User: The target is the cupin 2 conserved barrel domain-containing protein from a Parcubacteria group bacterium.
Target sequence: MKVSACVGTTVSRLAPVEGLQCLRVEVAPHGEIPLHRHDCAATMIVIAGTARKLLASGRPGRMVRAGEVVVKQPRELHGFVDIGPEGFKFISLSSGEGIVKGESTWDIEFA
Starting binder: GIMKLKYLASKGNVYEIEASSYEEIARKVLKIEGKNPDDYELTEAEYDEERRAINFAVRKKGTDEVTFKRAYFI

Predicted structure:
């Protein structure tokens, strides 16, 4: 499974914030971010919409909405499904070399 | 040959697409989403055998914006 499995997802690399890689991520309705992990720690700041956060088992868990902050430890399994009718948008701040390395290499491992 | 696919748009409508190349699929999907295909480039496309679908990525020219899409064979 490759990063293109994140159907309906748009990723934009923004200017780094204090050395952290900053991504704007938008997931359209009927899209998803399947269960995956990456080496870096990452913090999500949800700015619009809703989604269900996947549990490590792959089962849908709690609803996540605008204003929430989701912290992921290095290699912690996570994902998002059941995208709300207005989509799901967040900012991702990641440590180290980040999730997107170089021009187009994605440091993402799907479960 | 001519590929026949269905595409579930972000607004929920389902469109049928006929195309002879991955580039043509990407261009038609972009039009369905209200975008000008000439502003984008196809950066990745692959046949997903398990889903009987084409998974693809488009990047907005001159930016780091990448969008992932899928269309299913009919």
């Amino acid at each position: 499974m490759k990063v293109s499995a994140c159907v309906g997802t748009t990723v934009s690399r923004l200017a780094p914030v204090e050395g952290l890689q900053c991504l704007r991520v938008e997931v359209a309705p009927h899209g998803e971010i399947p269960l995956h992990r990456h080496d870096c720690a990452a913090t999500m700041i949800v700015i619009a919409g809703t989604a269900r956060k996947l549990l490590a088992s792959g089962r849908p868990g709690r609803m996540v909405r605008a204003g929430e902050v989701v912290v992921k430890q290095p290699r912690e399994l996570h994902g998002f499904v059941d995208i709300g009718p207005e989509g799901f948008k967040f900012i991702s701040l990641s440590s180290g070399e980040g999730i997107v390395k170089g021009e187009s290499t994605w440091d993402i491992e799907f479960a | 040959g001519i590929m026949k696919l269905k595409y579930l748009a972000s607004k929920g409508n389902v469109y049928e697409i006929e195309a002879s190349s991955y580039e043509e699929i990407a261009r038609k999907v972009l039009k369905i989403e209200g975008k000008n295909p000439d502003d984008y480039e196809l950066t990745e496309a692959e046949y997903d055998e398990e889903r009987r679908a084409i998974n693809f990525a488009v990047r907005k020219k001159g930016t780091d914006e990448v969008t992932f899409k899928r269309a299913y064979f009919i």
Every structure and every binding outcome discussed here is computed by a model, not measured. Take V66→F + F68→D first, both on the binder's fifth strand. What do the old residues do, and how does the variant fare?

Reply: V66 pairs through its backbone with the target's V11. F68 pairs the same way with target G8 and T9, while its ring sits against V3, S4, C6, T9 and W106. The double substitution is strongly disfavored by the calculation, and the model no longer settles on a binding mode, so there are no new contacts to read. A likely reason is that D68 puts a charge where an aromatic ring had greasy neighbors, though V66→F may share the blame.

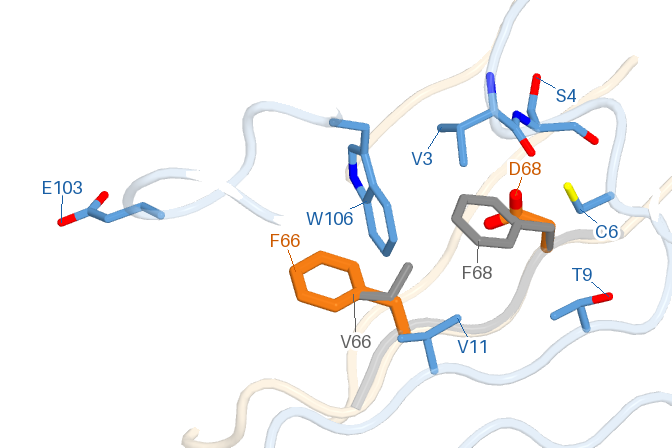
F68→D and V66→F laid onto the earlier design's pose, with old side chains gray, new ones orange and target residues V3, S4, C6, T9, V11, E103 and W106 blue. These views use one predicted model apiece and draw its polar contacts as dashes; some don't hold up in repeat predictions, and the text doesn't count them.

User: From the same starting design, what about E46→F + V66→I + T67→I? E46 is on strand 3, the other two on strand 5.

Reply: E46 forms a salt bridge with the target's K2, V66 makes its backbone bond to V11, and T67 hydrogen-bonds to T10. This variant is predicted to be badly damaging, again without a dependable pose. Phenylalanine cannot replace the charge facing K2, and isoleucine cannot replace threonine's side-chain hydrogen bond. Those losses may explain the result, but the three substitutions are not separated.

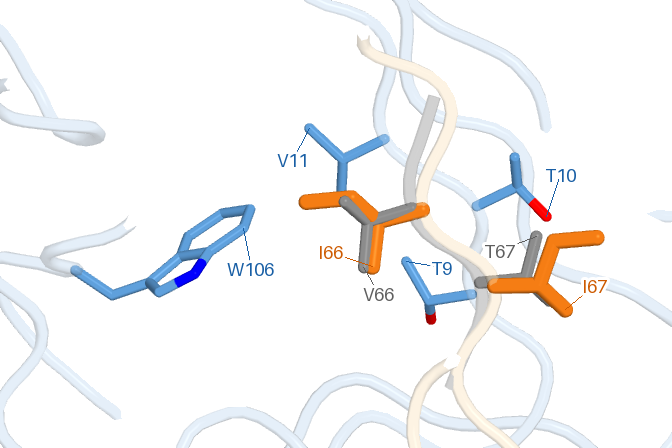
V66→I and T67→I laid onto the earlier design's pose, near target T9, T10, V11 and W106.

User: Still on the starting design, S10→Y + E46→R + E65→D. S10 and E65 are in loops. Does a bigger side chain at 10 help?

Reply: S10 only grazes the target's A28, P29 and H30, E46 holds its salt bridge to K2, and E65 rests on T10. The variant underperforms in silico by a wide margin, and no reliable placement remains to show what Y10 would touch. The clearest suspect is E46→R, which sets a positive charge where a negative one had faced the lysine. That is an inference, and Y10 and D65 remain possible contributors.

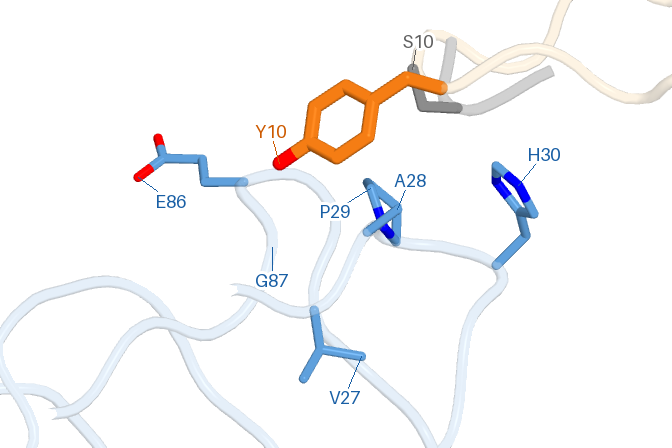
S10→Y beside target V27, A28, P29, H30, E86 and G87.

User: Next, L8→I + R51→K + E65→L on that same design. L8 is on the first strand, R51 in a loop. These look milder.

Reply: L8 packs against the target's H30, R51 lies at the edge of M1, and E65 sits on T10. Mild or not, the calculation marks the set down heavily, and the pose is lost. L8→I keeps a greasy side chain and R51→K keeps the charge, so E65→L is the biggest chemical change, trading a charged group for a greasy one beside a polar threonine. Whether it is the cause can't be told from this variant.

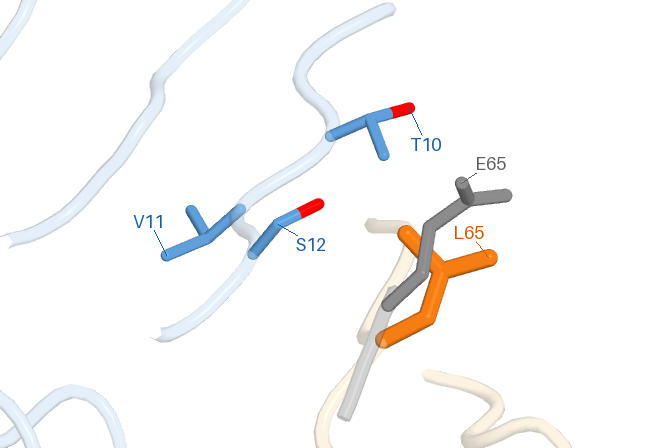
E65→L near target T10, V11 and S12.

User: And K11→S + F73→L, with K11 in a loop and F73 on strand 5?

Reply: Neither old residue has a lasting contact with the target. The pair is favored by the calculation, a clear gain, so both substitutions are carried forward in a new running best. S11 now brushes the target's H30, and L73 still touches nothing there. So slight a contact does not explain the improvement.

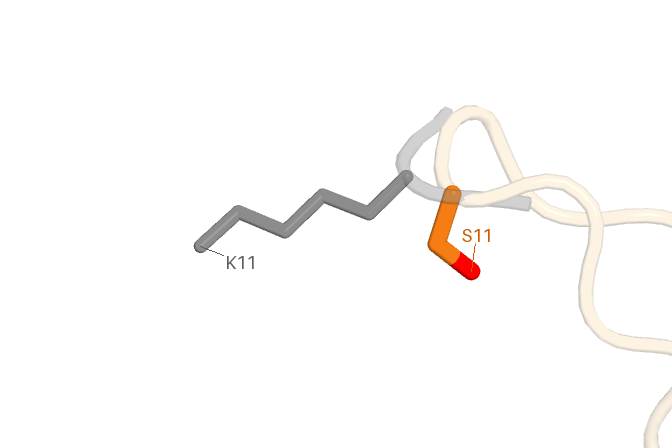
K11→S, with no target residue close enough to be drawn.

User: On that new running best, consider K35→E + T43→I + K69→D. They sit in a loop, on strand 3 and on strand 5.

Reply: K35 and T43 make no steady contact, and K69 just reaches the target's G8. This variant outperforms the running best in silico and replaces it, with all three substitutions kept. D69 hydrogen-bonds to the backbone of G8 and to H30, and also packs on H30, while I43 packs on T105. E35 stays clear of the target. Elsewhere, binder Y7 gains a hydrogen bond to H30, F68 reaches T105, and R70 bonds to the backbone of A5. An acidic residue probably suits the spot beside a histidine better than a lysine does, but the gain belongs to the set.

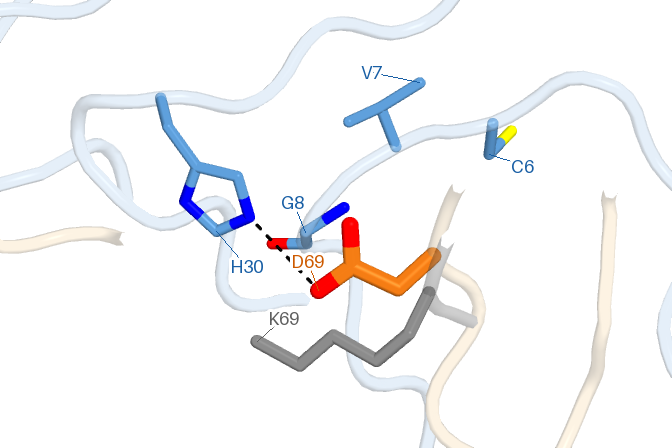
K69→D near target C6, V7, G8 and H30.

User: What do I17→L + I25→V + Y72→E do to it? Those are on strand 2, helix 1 and strand 5.

Reply: None of the three old residues touches the target, and neither do their replacements. The variant is predicted to be tolerated, scoring level with the running best, which stays unchanged. That fits positions away from the interface, where modest changes have little to disturb.

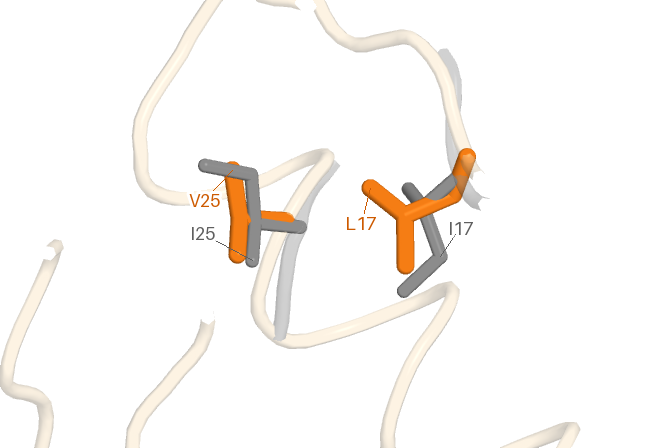
I17→L and I25→V, with no target residue close enough to be drawn.

User: Now G1→M + D69→L. D69 has only just come in; would a greasy residue serve as well?

Reply: G1 has no contact, whereas D69 holds the G8 backbone and H30. The calculation disfavors the pair severely, so D69 stays. The binder shifts on the target, L69 lands on T10, and contacts from Y7 to H30, I43 to T105 and E44 to V3 disappear. Leucine's side chain cannot form the hydrogen bonds aspartate made, which probably matters more than M1, which touches nothing.

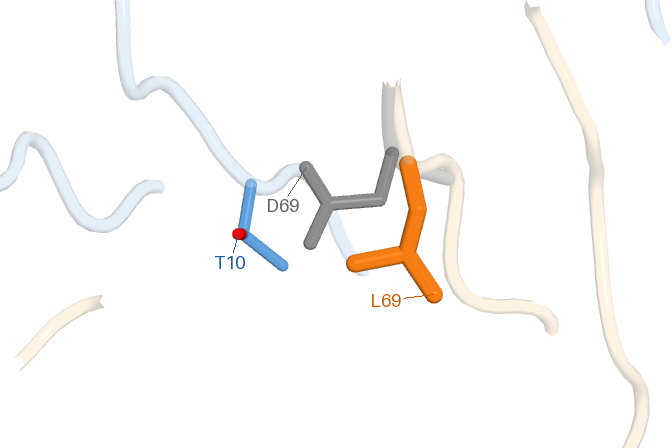
D69→L near target T10, with the old binder laid onto the new pose.

User: Then A45→K + E46→Y + F68→L, two neighbors on strand 3 and the strand 5 aromatic. Leucine is still greasy, after all.

Reply: In the running best, A45 brushes the target's V3, E46 packs on V3, and F68 packs on S4, C6, T105 and W106. The variant is predicted to be highly damaging and is dropped. L68 keeps the backbone pairing with G8 and T9 and still meets S4 and C6, but loses T105 and W106. Y46 still packs on V3, while K45 touches nothing. Leucine is probably too small, and lacks the ring, to fill phenylalanine's place, though the other two changes are not ruled out.

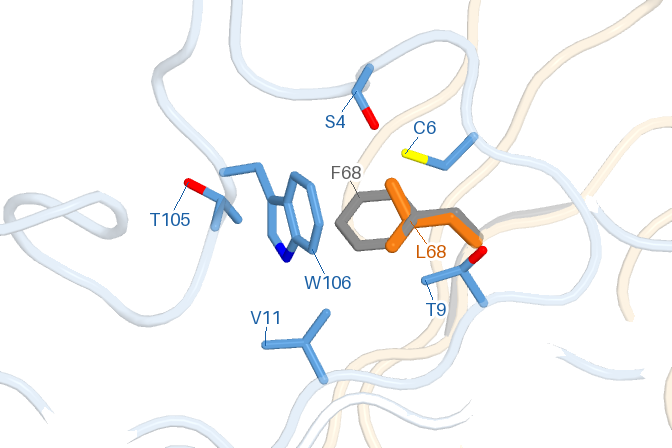
F68→L among target S4, C6, T9, V11, T105 and W106.

User: If a ring matters, what about F68→H, together with E46→A + F56→Y? F56 is on strand 4.

Reply: F68 has the contacts just described, E46 packs on the target's V3, and F56 skims V3. The set underperforms in silico, plainly though not drastically, and the running best stands. H68 keeps every contact and adds a hydrogen bond to W106; A46 and Y56 still meet V3 much as before. The contacts therefore don't explain the drop. One possibility is that histidine is more polar than its greasy surroundings favor.

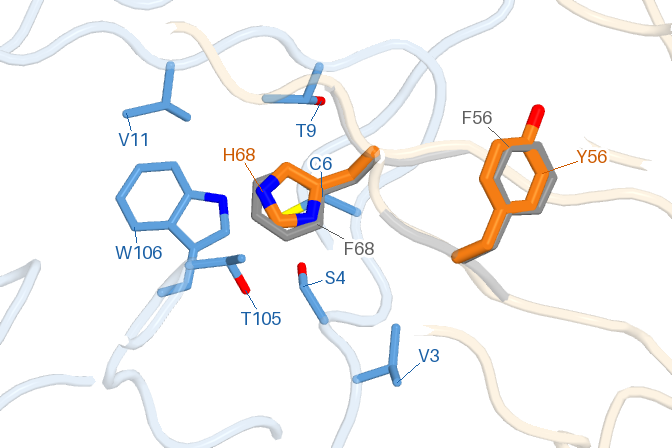
F68→H and F56→Y near target V3, S4, C6, T9, V11, T105 and W106.

User: And A45→L + N55→S, the second on strand 4?

Reply: A45 lightly touches the target's V3, and N55 packs on it. The result is a large predicted loss, so neither is kept. L45 gains nothing beyond the same light touch, and S55 has only glancing contact with V3 and S4. The extra bulk at 45 may be unwelcome, and the shorter side chain at 55 gives up contact; the variant cannot say which weighs more.

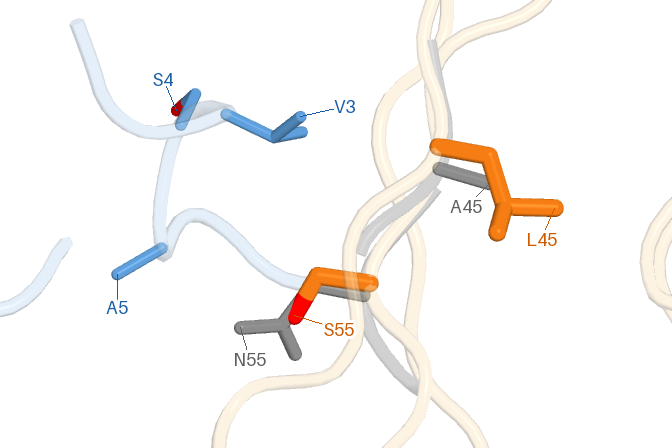
N55→S and A45→L near target V3, S4 and A5.

User: Two neighbors on strand 1, L8→Q + A9→L. Does moving the greasy residue along by one work?

Reply: L8 packs on the target's H30, and A9 just reaches it. The swap is disfavored by the calculation, a plain loss rather than a collapse, and is not carried forward. Q8 and L9 both merely skim H30, and D69 no longer packs there. S10 does gain P29 and a hydrogen bond to H30, evidently without making up for it. Glutamine's polar side chain is probably a poorer partner for the histidine's ring than leucine.

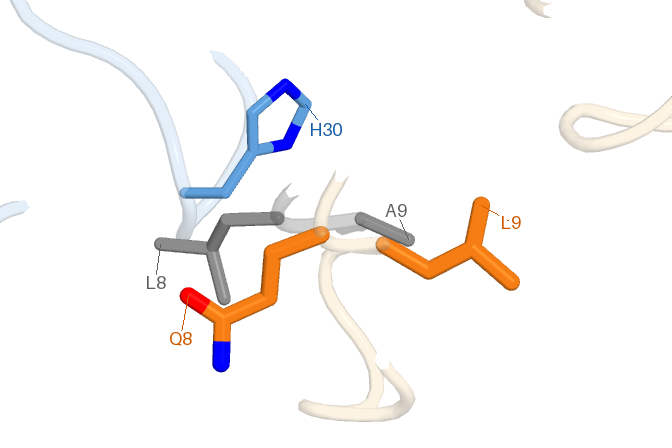
L8→Q and A9→L near target H30.

User: What about I25→V + E33→K + Y72→E? Two of these have appeared before.

Reply: I25 and Y72 are out of reach of the target, and E33, on helix 1, barely meets H30. The trio is predicted to be advantageous, a clear step up, and becomes the running best with all three changes. Yet K33, V25 and E72 have no steady contact. E46 gains M1, while hydrogen bonds from Y7 and D69 to H30 go, as does I43's contact with T105. That tally does not explain the gain. I25→V and Y72→E were neutral alongside I17→L, which hints at E33→K without proving it.

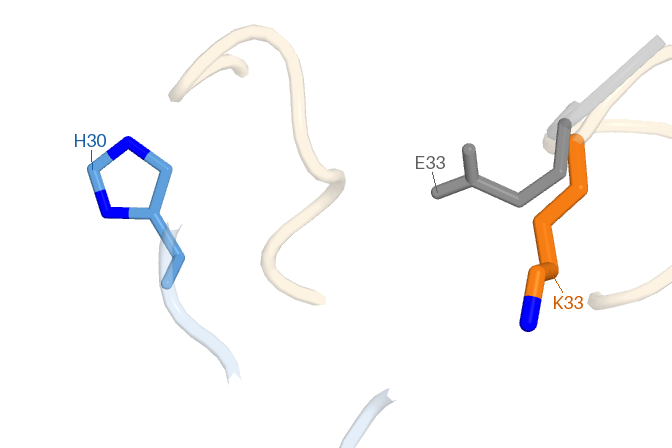
E33→K near target H30.

User: On this updated design, S10→E + T67→D?

Reply: S10 packs on the target's P29, and T67 hydrogen-bonds to T10. The pair is sharply disfavored by the calculation, so serine and threonine remain. Locally nothing looks lost: E10 packs on A28, P29 and H30, and D67 keeps its bond to T10 and packs on it. The losses are elsewhere, from L8 to H30, E44 to T105 and D64 to R13. Why they follow is not clear from the contacts.

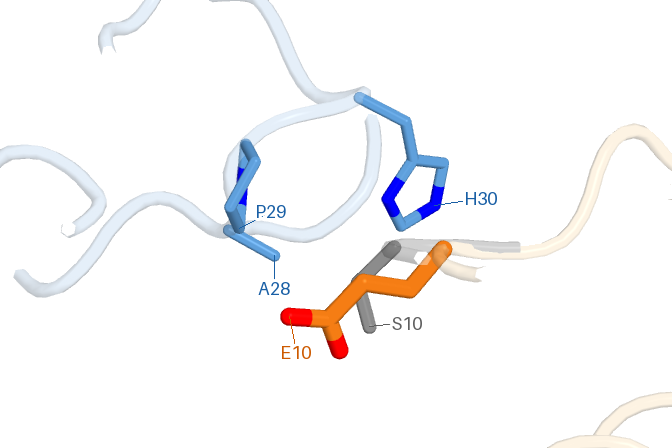
S10→E near target A28, P29 and H30.

User: E44→P + N55→L + F68→R, on strands 3, 4 and 5?

Reply: E44 packs on the target's V3 and T105, N55 skims M1, V3, S4 and A5, and F68 packs on S4, C6, V11, T105 and W106. The variant underperforms in silico by a large margin and is set aside. P44 touches nothing, L55 grazes S4 and A5, and R68 keeps S4 and W106 while bonding to the backbone of S104. D64 gains a salt bridge to R13, but E46 loses M1 and R70 loses A5. A charged arginine probably suits this greasy site poorly, and proline may also disturb its strand.

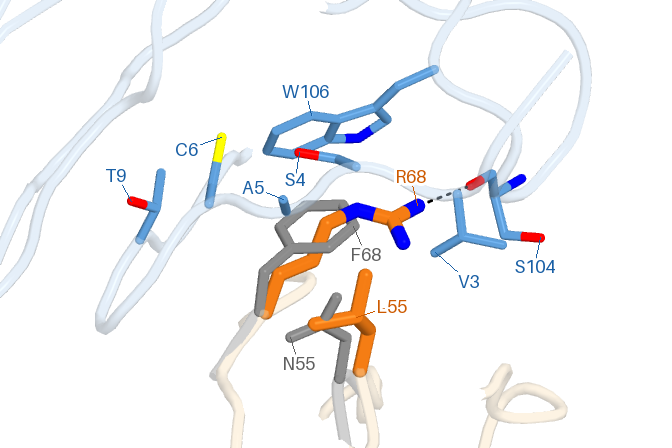
F68→R and N55→L near target V3, S4, A5, C6, T9, S104 and W106.

User: A45→G + E49→P + R52→N, then, on strand 3, in a loop and on strand 4?

Reply: Only A45 comes near the target, lightly touching V3. The set is predicted to be neutral, so the running best is unchanged. G45 keeps the light touch, and P49 and N52 make no contact, like the residues they replace. With so little interface involved, a flat result is unsurprising.

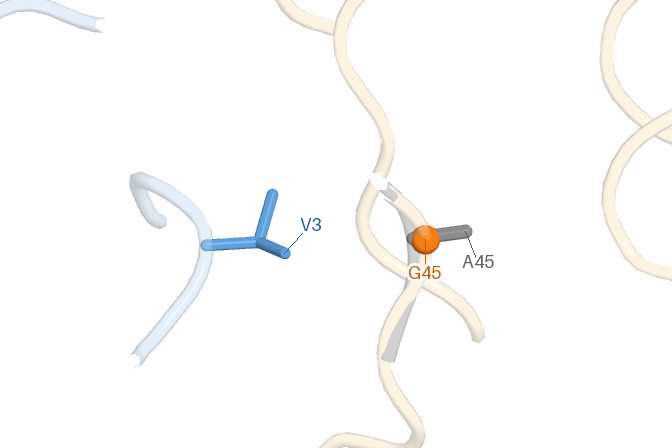
A45→G near target V3.

User: And S10→I + E46→M + F68→V?

Reply: S10 packs on the target's P29. E46 packs on M1 and V3 and bonds to the backbone of K2, and F68 has its full set of neighbors. This combination is predicted to be heavily damaging and is rejected. I10 still packs on P29, but M46 moves to S4 without the K2 bond, and V68 packs only on C6, though its backbone pairing survives. New contacts, including a D64 salt bridge to R13, do not compensate. Valine is probably too small for the space the ring filled, with E46→M a possible second cause.

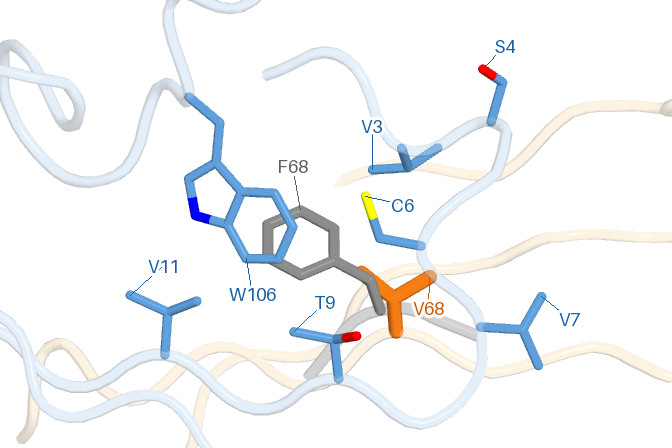
F68→V near target V3, S4, C6, V7, T9, V11 and W106.

User: Which design is the overall best, then?

Reply: It is the one carrying K11→S + F73→L + K35→E + T43→I + K69→D + I25→V + E33→K + Y72→E, predicted to be far better than the starting binder.
Final design: GIMKLKYLASSGNVYEIEASSYEEVARKVLKIKGENPDDYELIEAEYDEERRAINFAVRKKGTDEVTFDRAELI

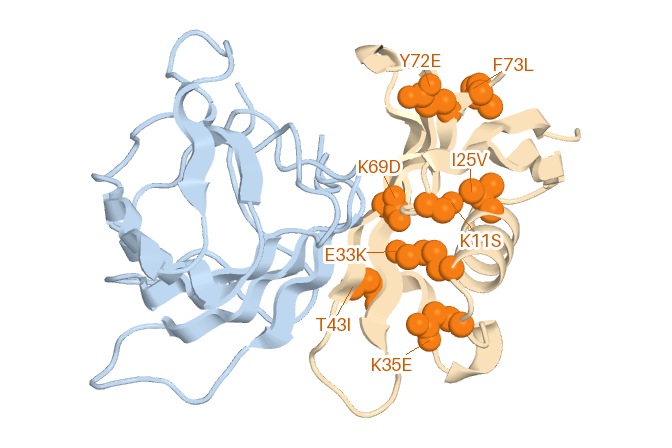
The whole final complex, with the target pale blue, the binder pale orange and the side chains that differ from the start as orange spheres.

User: So what does this target want from a binder?

Reply: The predictions favor a fifth strand that pairs with the target's G8 to V11 stretch, with phenylalanine at 68 packed among S4, C6, V11, T105 and W106. Aspartate, leucine, histidine, arginine and valine there all came in losing sets, so avoid charge, added polarity or lost bulk. Position 69 wants an acidic side chain that can bond to the G8 backbone; leucine did poorly. Keep threonine at 67 for its bond to T10, and glutamate at 46, near M1, K2 and V3.

At the edge, the predictions favor leucine at 8 against H30, small serine at 10 against P29, and glutamate at 65 on T10. Position 45 should stay small: glycine was tolerated, while lysine and leucine came in losing sets. Most of these lessons rest on grouped substitutions, so they are leanings, not proofs. Away from the interface there is more freedom, and some of the predicted gains came from there for reasons the contacts do not show.